The surface covered by the binder is a patch of short strands and connecting loops in the C-terminal part of an HTH crp-type domain-containing protein from Sphingomonadales. The binder is a nanobody, and both chains are numbered sequentially rather than by an antibody scheme.

Target sequence: MSPSSIFYPAAEKLRRLERLSQDDVDAFLALPHRLKWLDLGGYVVREDDRIEHCCVLLEGIAIRHKVTNGGNRQIVSIQIPGDFVDLQNSLLDVADHSVQTLTKAHVALIPVTAIEALIAERPALGRALWRDTLIDAAIFREWIVNVGRRDAASRIAHLLCELSIRLTHAGLAKDHCYKMPLTQEQLADAVGLTPIHVNRTLRDLERKNLIKREKRTICIVEWAALEELGDFNDRYLHPNLTKDSVDVEA

Starting nanobody: QVQLQESGGGLVQPGGSLRLSCTASESIDDLLWIGWYRQISGKERELVARIFISFGYTDYSDSVKGRFTITRDNTKNTVYLQMNSLKRGDTAVYYCNAVKEGQYGLGDIWGQGTQVTVSS

A model of the two together, with the target as the first chain:
């Protein structure tokens, strides 16, 4: 197993979802692909596009979003390195939402036919990819609960906790500290608040010594307290599906 | 590129004290924080103490609160870890660590480590 492969972060993600043989991993790492750099604000997929490739995000940050007829944007997901940002389109023929970069981003475009062949040949990879989309769906459901039923402080606290866990698995966070992938305007679009309300809420969390901020980095300094405030439980992220780690052995 | 050099480790009896130093080769003003991690044999590295550069906030793991103190000498690009009331469980390799923002995430810089051994 080569940790220098461009697909290594995605492969490690899939290993958390299903027990994969080394042959399975090698087959995944050998998928045919085209590499592409996208500028900030570039589209991986636009709503209504017909899809012939699935995209893995290698570097950078992206979002899934929809725009209402009135021109208002709702961010429905954050995509981080190692994510398949449109895997559902391997089975669906038209994109029903857009995927857009928030940074300069490096992506791998994999032919849908290669994904189909891989799944047909390697059932464990098929289960891992299926579980990946099921966890995406679980995250979408949790975000609906967040914006529909939690107050402003809880919405923001919940998302900060979720990002800490997801960015840690992607190698982009350390000790519950991470570079915040969203601006305050983008965070507002994710949690259904105004940017002014988001700013006020973040300041209040900092005043209460639950988080610290410097530049674009946020540190959660009181994890248990922020977790409780956000009504956060990592169960929907399914952290225990497969266990080759020390945590299972304890 | 900042380089970190630790010193001050050694052998000490339970209840004793040691002072670790970490000197940076250049200015540390652009860092997010600098501090100390330790690696107990057979375990992953864990945070011991850190100081955030811009506002001076200090952060300690629960296992060392009240016993260890991190301080900074702004004129020497040096941080110190004063370790008091040492216990056998504090035996570890202690690493200086500095963290900065990278393009997409956090980047860090490590020293080579210094051994602290607490035994009677």
């Amino acid at each position: 197993m080569s940790p220098s492969s461009i697909f290594y972060p995605a492969a490690e993600k899939l290993r958390r979802l299903e027990r994969l043989s080394q042959d399975d991993v090698d087959a995944f790492l050998a998928l045919p692909h085209r590499l592409k750099w996208l500028d900030l604000g570039g589209y991986v997929v636009r709503e209504d596009d017909r899809i012939e490739h699935c995209c893995v995000l290698l570097e950078g940050i992206a979002i899934r979003h929809k725009v209402t007829n009135g021109g208002n944007r709702q961010i429905v997901s954050i995509q981080i390195p190692g994510d398949f940002v449109d895997l559902q389109n391997s089975l669906l023929d038209v994109a029903d939402h857009s995927v857009q970069t928030l940074t300069k981003a490096h992506v791998a475009l994999i032919p849908v036919t290669a994904i189909e062949a891989l799944i047909a040949e390697r059932p464990a990879l098929g289960r891992a990819l299926w579980r990946d989309t099921l966890i995406d769906a679980a995250i979408f459901r949790e975000w609906i609960v967040n914006v529909g039923r939690r107050d402003a402080a809880s919405r923001i606290a919940h998302l900060l906790c979720e990002l800490s866990i997801r960015l840690t698995h992607a190698g982009l966070a350390k000790d519950h500290c991470y570079k915040m992938p969203l601006t305050q305007e983008q965070l507002a679009d994710a949690v259904g608040l105004t940017p002014i309300h988001v700013n006020r809420t973040l300041r209040d969390l900092e005043r209460k010594n639950l988080i610290k901020r410097e530049k674009r980095t946020i540190c959660i300094v009181e994890w248990a307290a922020l977790e409780e405030l956000g009504d956060f439980n990592d169960r929907y992220l399914h952290p225990n599906l497969t266990k080759d780690s020390v945590d299972v052995e304890a | 590129q900042v380089q970190l050099q630790e010193s001050g480790g050694g052998l000490v009896q339970p209840g004793g004290s040691l002072r670790l130093s970490c000197t940076a080769s250049e200015s540390i003003d652009d860092l997010l924080w600098i501090g100390w991690y330790r690696q107990i044999s057979g375990k992953e590295r864990e945070l011991v103490a850190r100081i955030f550069i811009s506002f001076g906030y200090t952060d300690y793991s629960d296992s060392v609160k009240g016993r260890f103190t991190i301080t900074r000498d702004n004129t020497k690009n040096t941080v110190y870890l004063q370790m008091n009331s040492l216990k056998r469980g504090d035996t570890a390799v202690y690493y200086c660590n500095a963290v900065k923002e990278g393009q997409y995430g956090l980047g860090d810089i490590w020293g080579q480590g210094t051994q602290v051994t607490v035994s009677s």

All structures and binding outcomes here are computed, not measured. On the target, Cys177 and Cys219 offer nonpolar surface among the charged side chains of Lys174, Asp175, Lys179, Lys212 and Glu214. The nanobody meets this patch with all three CDRs and its framework residue Tyr37. Edits always refer to the nanobody, and each variant is compared with its parent, the best design up to that point.

Predicted binding after Ser54Lys, Glu101Asp and Tyr104Asp is far worse than that of the parent. In the parent, Ser54 of CDR2 hydrogen-bonds to the target's Glu214. In CDR3, Glu101 hydrogen-bonds to the target's Arg216 backbone and Thr217, while Tyr104 lies against target residues Glu59, Gly60 and Thr103. The variant cannot be placed reliably on the target. A shorter acid at 101 may fall short of its partners, and an acid at 104 may repel the target's Glu59, but these effects cannot be separated.

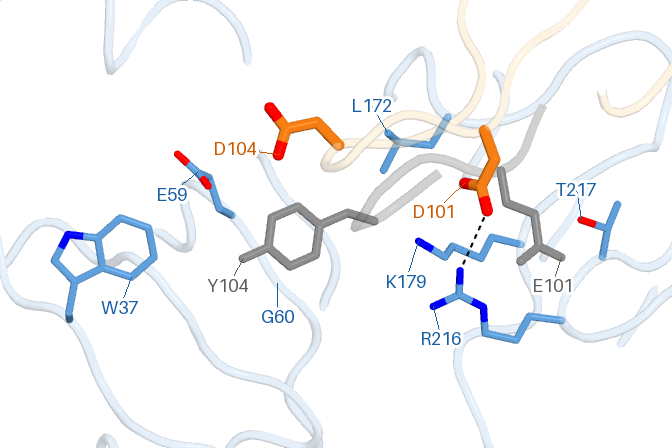
Glu101Asp and Tyr104Asp, with old side chains in gray, new ones in orange, and target residues including Glu59, Arg216 and Thr217 in blue. Dashes in these pictures mark polar contacts in a single prediction; the text counts only contacts that most of the models share.

The Asp30Leu, Leu32Val and Tyr104Trp variant is expected to bind about as strongly as the parent, which is retained. In CDR1, position 30 loses its backbone hydrogen bond to the target's Lys215, and the smaller Val32 still touches Thr217 but no longer Glu214. Trp104 stays against the target's Glu59 and Gly60 and reaches Leu172, though the tyrosine's hydrogen bond to the target's Lys104 backbone is gone. Elsewhere, the binder's Arg50 gains a salt bridge to Asp175, so gains and losses may roughly cancel.

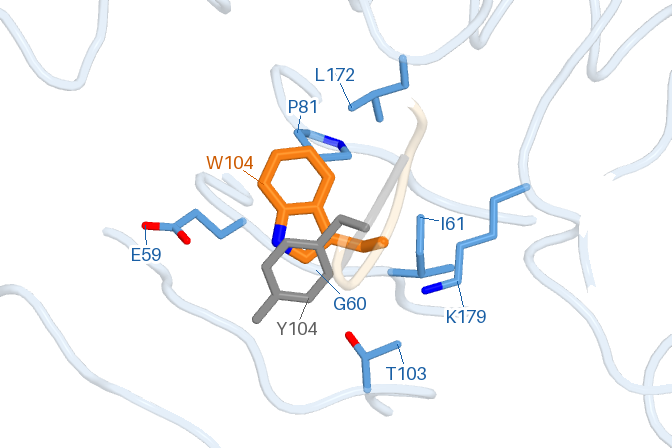
Tyr104Trp with nearby target residues, including Glu59, Gly60 and Leu172.

Binding under Gly105His is predicted to be severely impaired. This CDR3 glycine only grazes the target's Leu172 and Lys179, yet replacing it leaves no dependable model of the complex. There may be no room for a ring here, or the loop may need a backbone conformation that glycine adopts most easily.

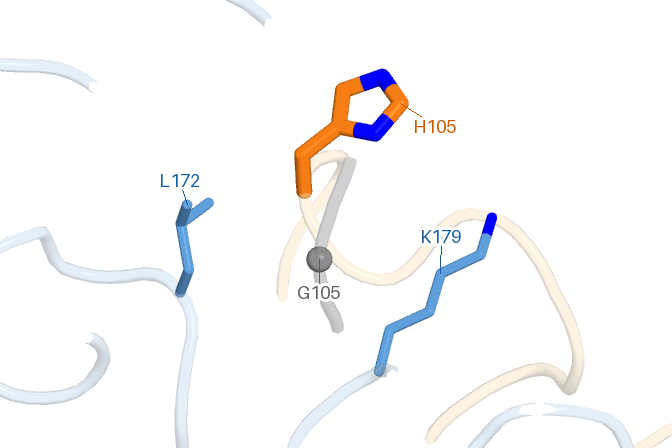
Gly105His laid onto the parent's pose, beside the target's Leu172 and Lys179.

With Asp30Ser, Trp33Phe and Phe55Asp, modelled binding is better than that of the parent, and this variant becomes the new parent. Ser30 gives up the backbone bond to the target's Lys215, and Phe33 keeps Cys177 but no longer reaches Cys219. In CDR2, where Phe55 rested against the target's Lys212 and Glu214, Asp55 forms a salt bridge with Lys212, and the binder's Phe52 now contacts that lysine too. The charge pair is a plausible source of the gain, although none of the three edits is tested alone.

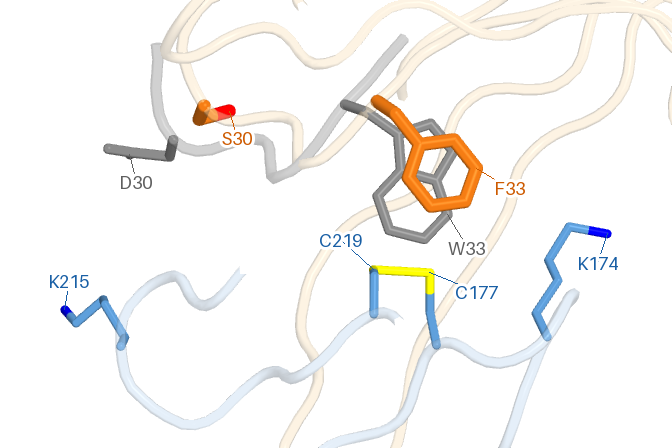
Trp33Phe and Asp30Ser with the target's Lys174, Cys177, Lys215 and Cys219.

The Ser54Lys variant is predicted to bind much less strongly. The small serine hydrogen-bonds to the target's Glu214, and although a lysine might be expected to pair with that acid, no convincing complex emerges. In this parent, at least, opposite charge is not enough, perhaps because the longer side chain is hard to accommodate.

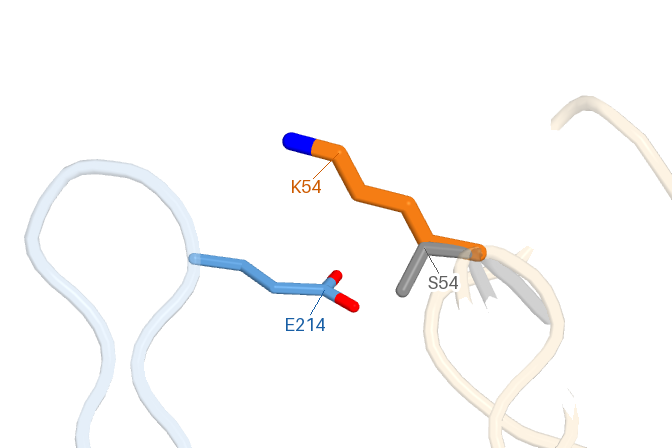
Ser54Lys laid onto the parent's pose, next to the target's Glu214.

Under Glu101Asn, computed binding is greatly impaired. The parent's glutamate hydrogen-bonds to both the backbone and the side chain of the target's Thr217, whereas the variant has no well-defined placement. Asparagine is shorter and uncharged. Together with the earlier variant carrying aspartate, this suggests that reach matters here, and charge may also help on this basic stretch of the target.

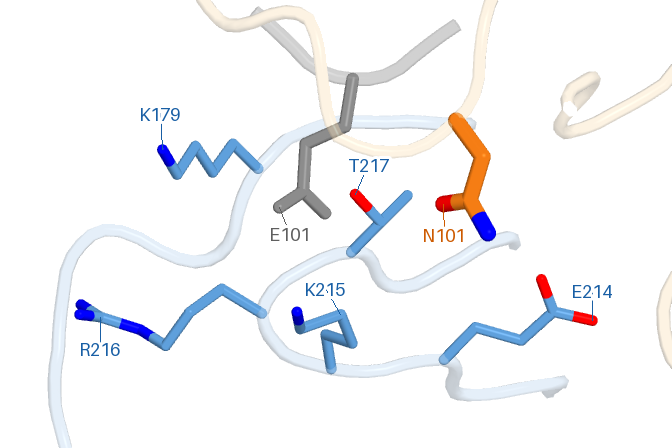
Glu101Asn laid onto the parent's pose, among the target's Lys179 and residues Glu214 to Thr217.

Predicted binding after Tyr57Leu falls far below that of the parent. The CDR2 tyrosine lies against the target's Lys212, and with leucine the position of the nanobody becomes uncertain. An aromatic face can support a lysine's aliphatic chain and attract its charge, which a short, branched side chain presumably does less well.

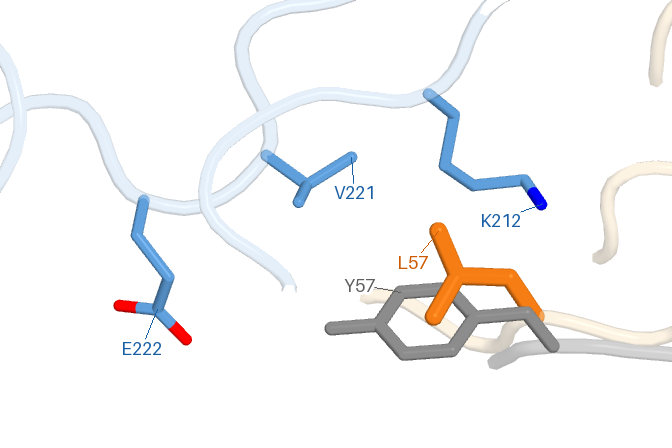
Tyr57Leu laid onto the parent's pose, with the target's Lys212, Val221 and Glu222.

The Ile53Met, Ser54Lys and Lys100Arg variant is expected to bind far more weakly. Neither Ile53 nor Lys100 makes a lasting contact with the target in the parent, so Ser54, bonded to Glu214, is the only interface residue replaced. No reliable complex is obtained, as with Ser54Lys alone, and the two accompanying edits do not compensate.

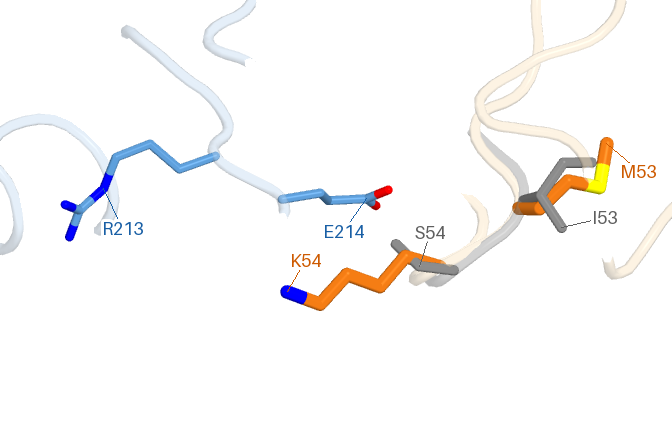
Ser54Lys and Ile53Met laid onto the parent's pose, near the target's Arg213 and Glu214.

Binding under Ser54Lys, Lys100Arg and Gln103Arg is expected to be heavily impaired. Besides the serine, this variant replaces the CDR3 glutamine whose backbone hydrogen-bonds to the target's Lys179, and its placement is again unresolved. Added positive charge may be unwelcome near that lysine, but Ser54Lys could account for the result by itself.

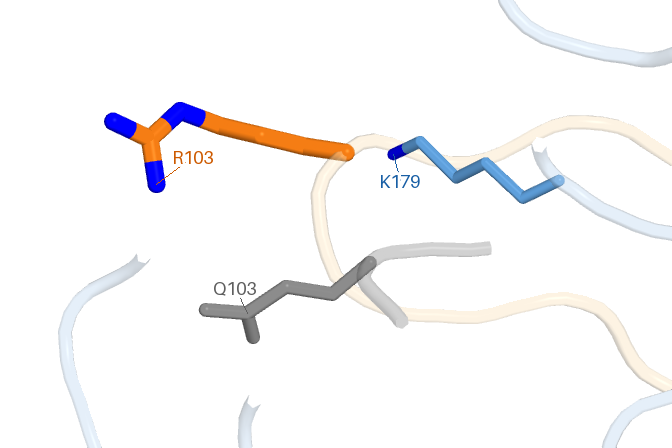
Gln103Arg laid onto the parent's pose, beside the target's Lys179.

After Asp55Leu, Asp59Thr and Tyr104Phe, modelled binding is much worse than that of the parent. Leucine cannot keep the salt bridge from position 55 to the target's Lys212, and phenylalanine lacks the hydroxyl available for bonding to the target's Lys104 backbone. The binder's Asp59 only brushes Val221 in the parent. With no trustworthy structure for the variant, the lost salt bridge is a reasonable suspect but not an established cause.

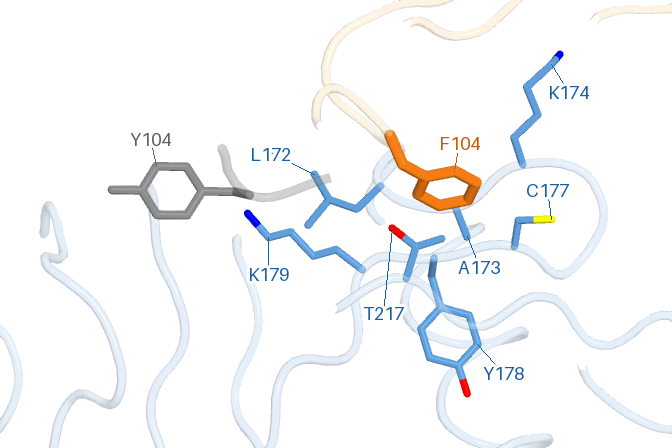
Tyr104Phe laid onto the parent's pose, with target residues including Leu172, Tyr178 and Lys179.

The Ile53Met, Ser54Lys and Gly102Asp variant is predicted to bind more strongly, and it is carried forward as the parent. Met53 has no persistent target contact, and Lys54 trades the serine's hydrogen bond for a light touch on the target's Arg213 and Glu214. Asp102 keeps the glycine's backbone bond to Lys179 while bringing a negative charge near it. The rest of the interface shifts: the binder's Arg50 bonds to the Asp175 backbone, Asn97 bonds to Lys174 and Tyr57 reaches Asn209, while Tyr104 loses much of its contact. Every earlier variant with Ser54Lys fares poorly, so its effect appears to depend on context. Asp102 may make the difference, but it is not tested separately.

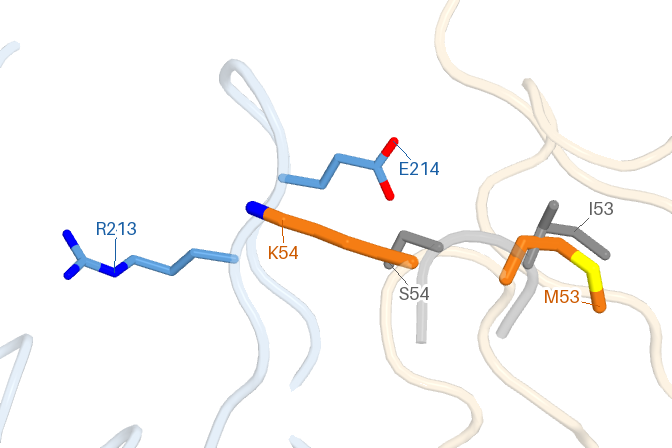
Ser54Lys and Ile53Met with the target's Arg213 and Glu214.

Predicted binding under Gln103Arg is sharply impaired. The parent's bond from this position to the target's Lys179 uses the backbone, which arginine could in principle preserve, yet no credible complex results. Repulsion from the lysine or disturbance of the loop would fit both variants containing this edit.

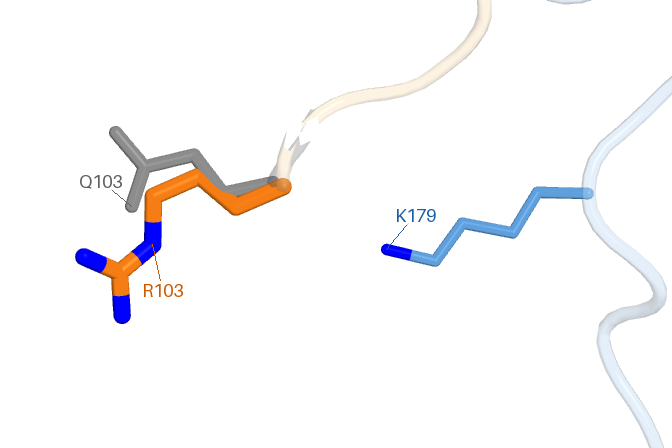
Gln103Arg laid onto the parent's pose, with the target's Lys179.

Computed binding after Thr58Pro is better than that of the parent, and the edit is kept. Neither threonine nor proline makes a sustained contact with the target at this CDR2 position. Close by, contact with the target's Val221 passes from the binder's Tyr57 to Asp59. That exchange hardly explains the gain, though proline may help by restricting the backbone between them.

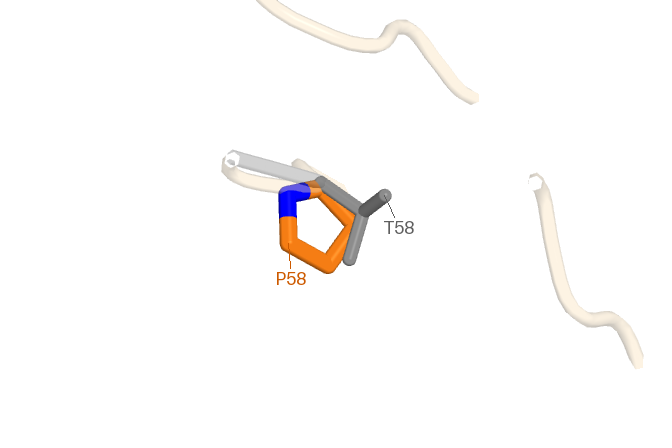
Thr58Pro, with no target residue close enough to be drawn.

The Asn97Lys, Val99Ile and Leu106Phe variant is expected to bind much less strongly. Lys97 exchanges a hydrogen bond to the target's Lys174 for a salt bridge with Asp175, and Ile99 leaves Lys174 and only skims Asp175. Phe106 keeps the leucine's contacts with Cys177 and Thr217 and adds Tyr178. Meanwhile, the binder's Glu101 loses its bonds to the backbone of Arg216 and Thr217. The larger side chains may together displace CDR3, at a cost that the new contacts do not repay.

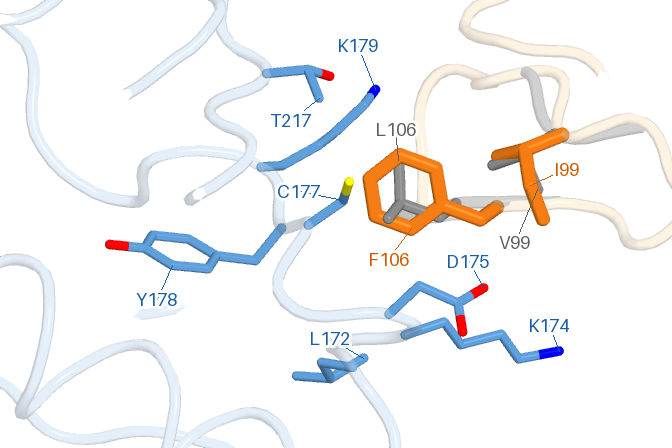
Leu106Phe and Val99Ile with target residues including Lys174, Asp175, Cys177 and Tyr178.

Binding under Phe33Tyr, Phe52Trp and Lys54Ala is predicted to be strongly impaired. In the parent, Phe33 rests on the target's Cys177, Phe52 fits against Lys212, Cys219 and Val221, and Lys54 now hydrogen-bonds to the Arg213 backbone. The variant cannot be positioned with any certainty. A hydroxyl against nonpolar surface, a crowded ring at 52 or the missing lysine bond could each contribute.

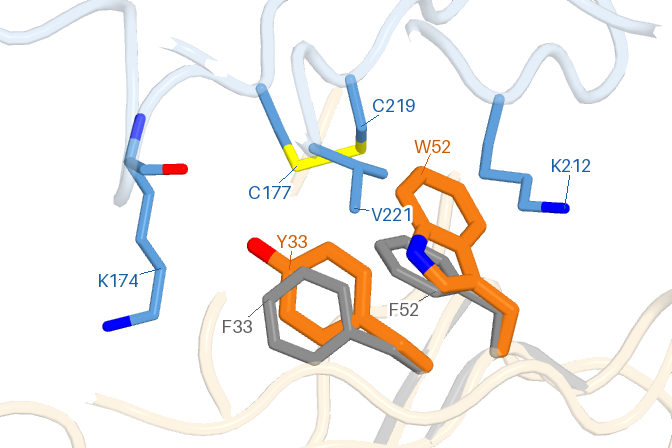
Phe52Trp and Phe33Tyr laid onto the parent's pose, with target residues including Cys177, Lys212 and Cys219.

The best design overall is therefore the Thr58Pro variant, which also carries Asp30Ser, Trp33Phe, Ile53Met, Ser54Lys, Phe55Asp and Gly102Asp. It is predicted to bind far better than the starting nanobody, through a confidently modelled interface.

Final nanobody: QVQLQESGGGLVQPGGSLRLSCTASESIDSLLFIGWYRQISGKERELVARIFMKDGYPDYSDSVKGRFTITRDNTKNTVYLQMNSLKRGDTAVYYCNAVKEDQYGLGDIWGQGTQVTVSS

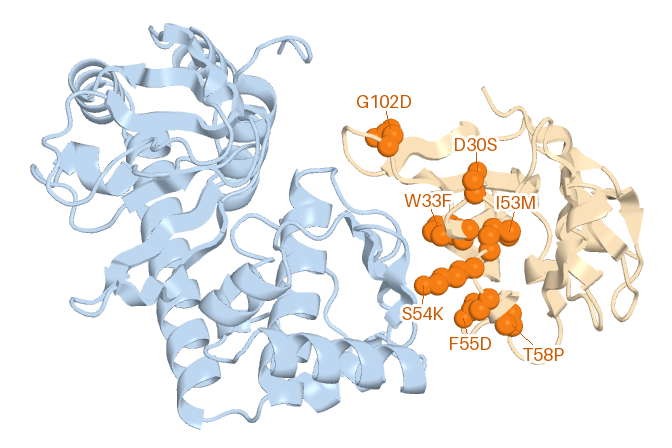
The whole final complex, with the target in pale blue, the binder in pale orange and the side chains that differ from the start as orange spheres.

The predictions favor a binder that covers the target's Cys177 and Cys219 with hydrophobic side chains, here Leu32, Phe33, Phe52 and Leu106, and surrounds them with partners for the target's lysines. Lys212 is met by an acid at 55 and aromatic rings at 52 and 57, Lys174 by Asn97, Val99 and Asp108, and Lys179 by the backbone of Asp102 and Gln103. The binder's Tyr37 and Arg50 hydrogen-bond to Asp175, and a full-length glutamate at 101 reaches the target's Arg216 and Thr217. Glycine is favored at 105, and proline at 58 despite lying off the interface. The predictions argue against asparagine at 101, leucine at 57, arginine at 103, histidine at 105, and enlarging 97, 99 and 106 together. Lysine at 54 is favored only in combination, having been accepted alongside Met53 and Asp102.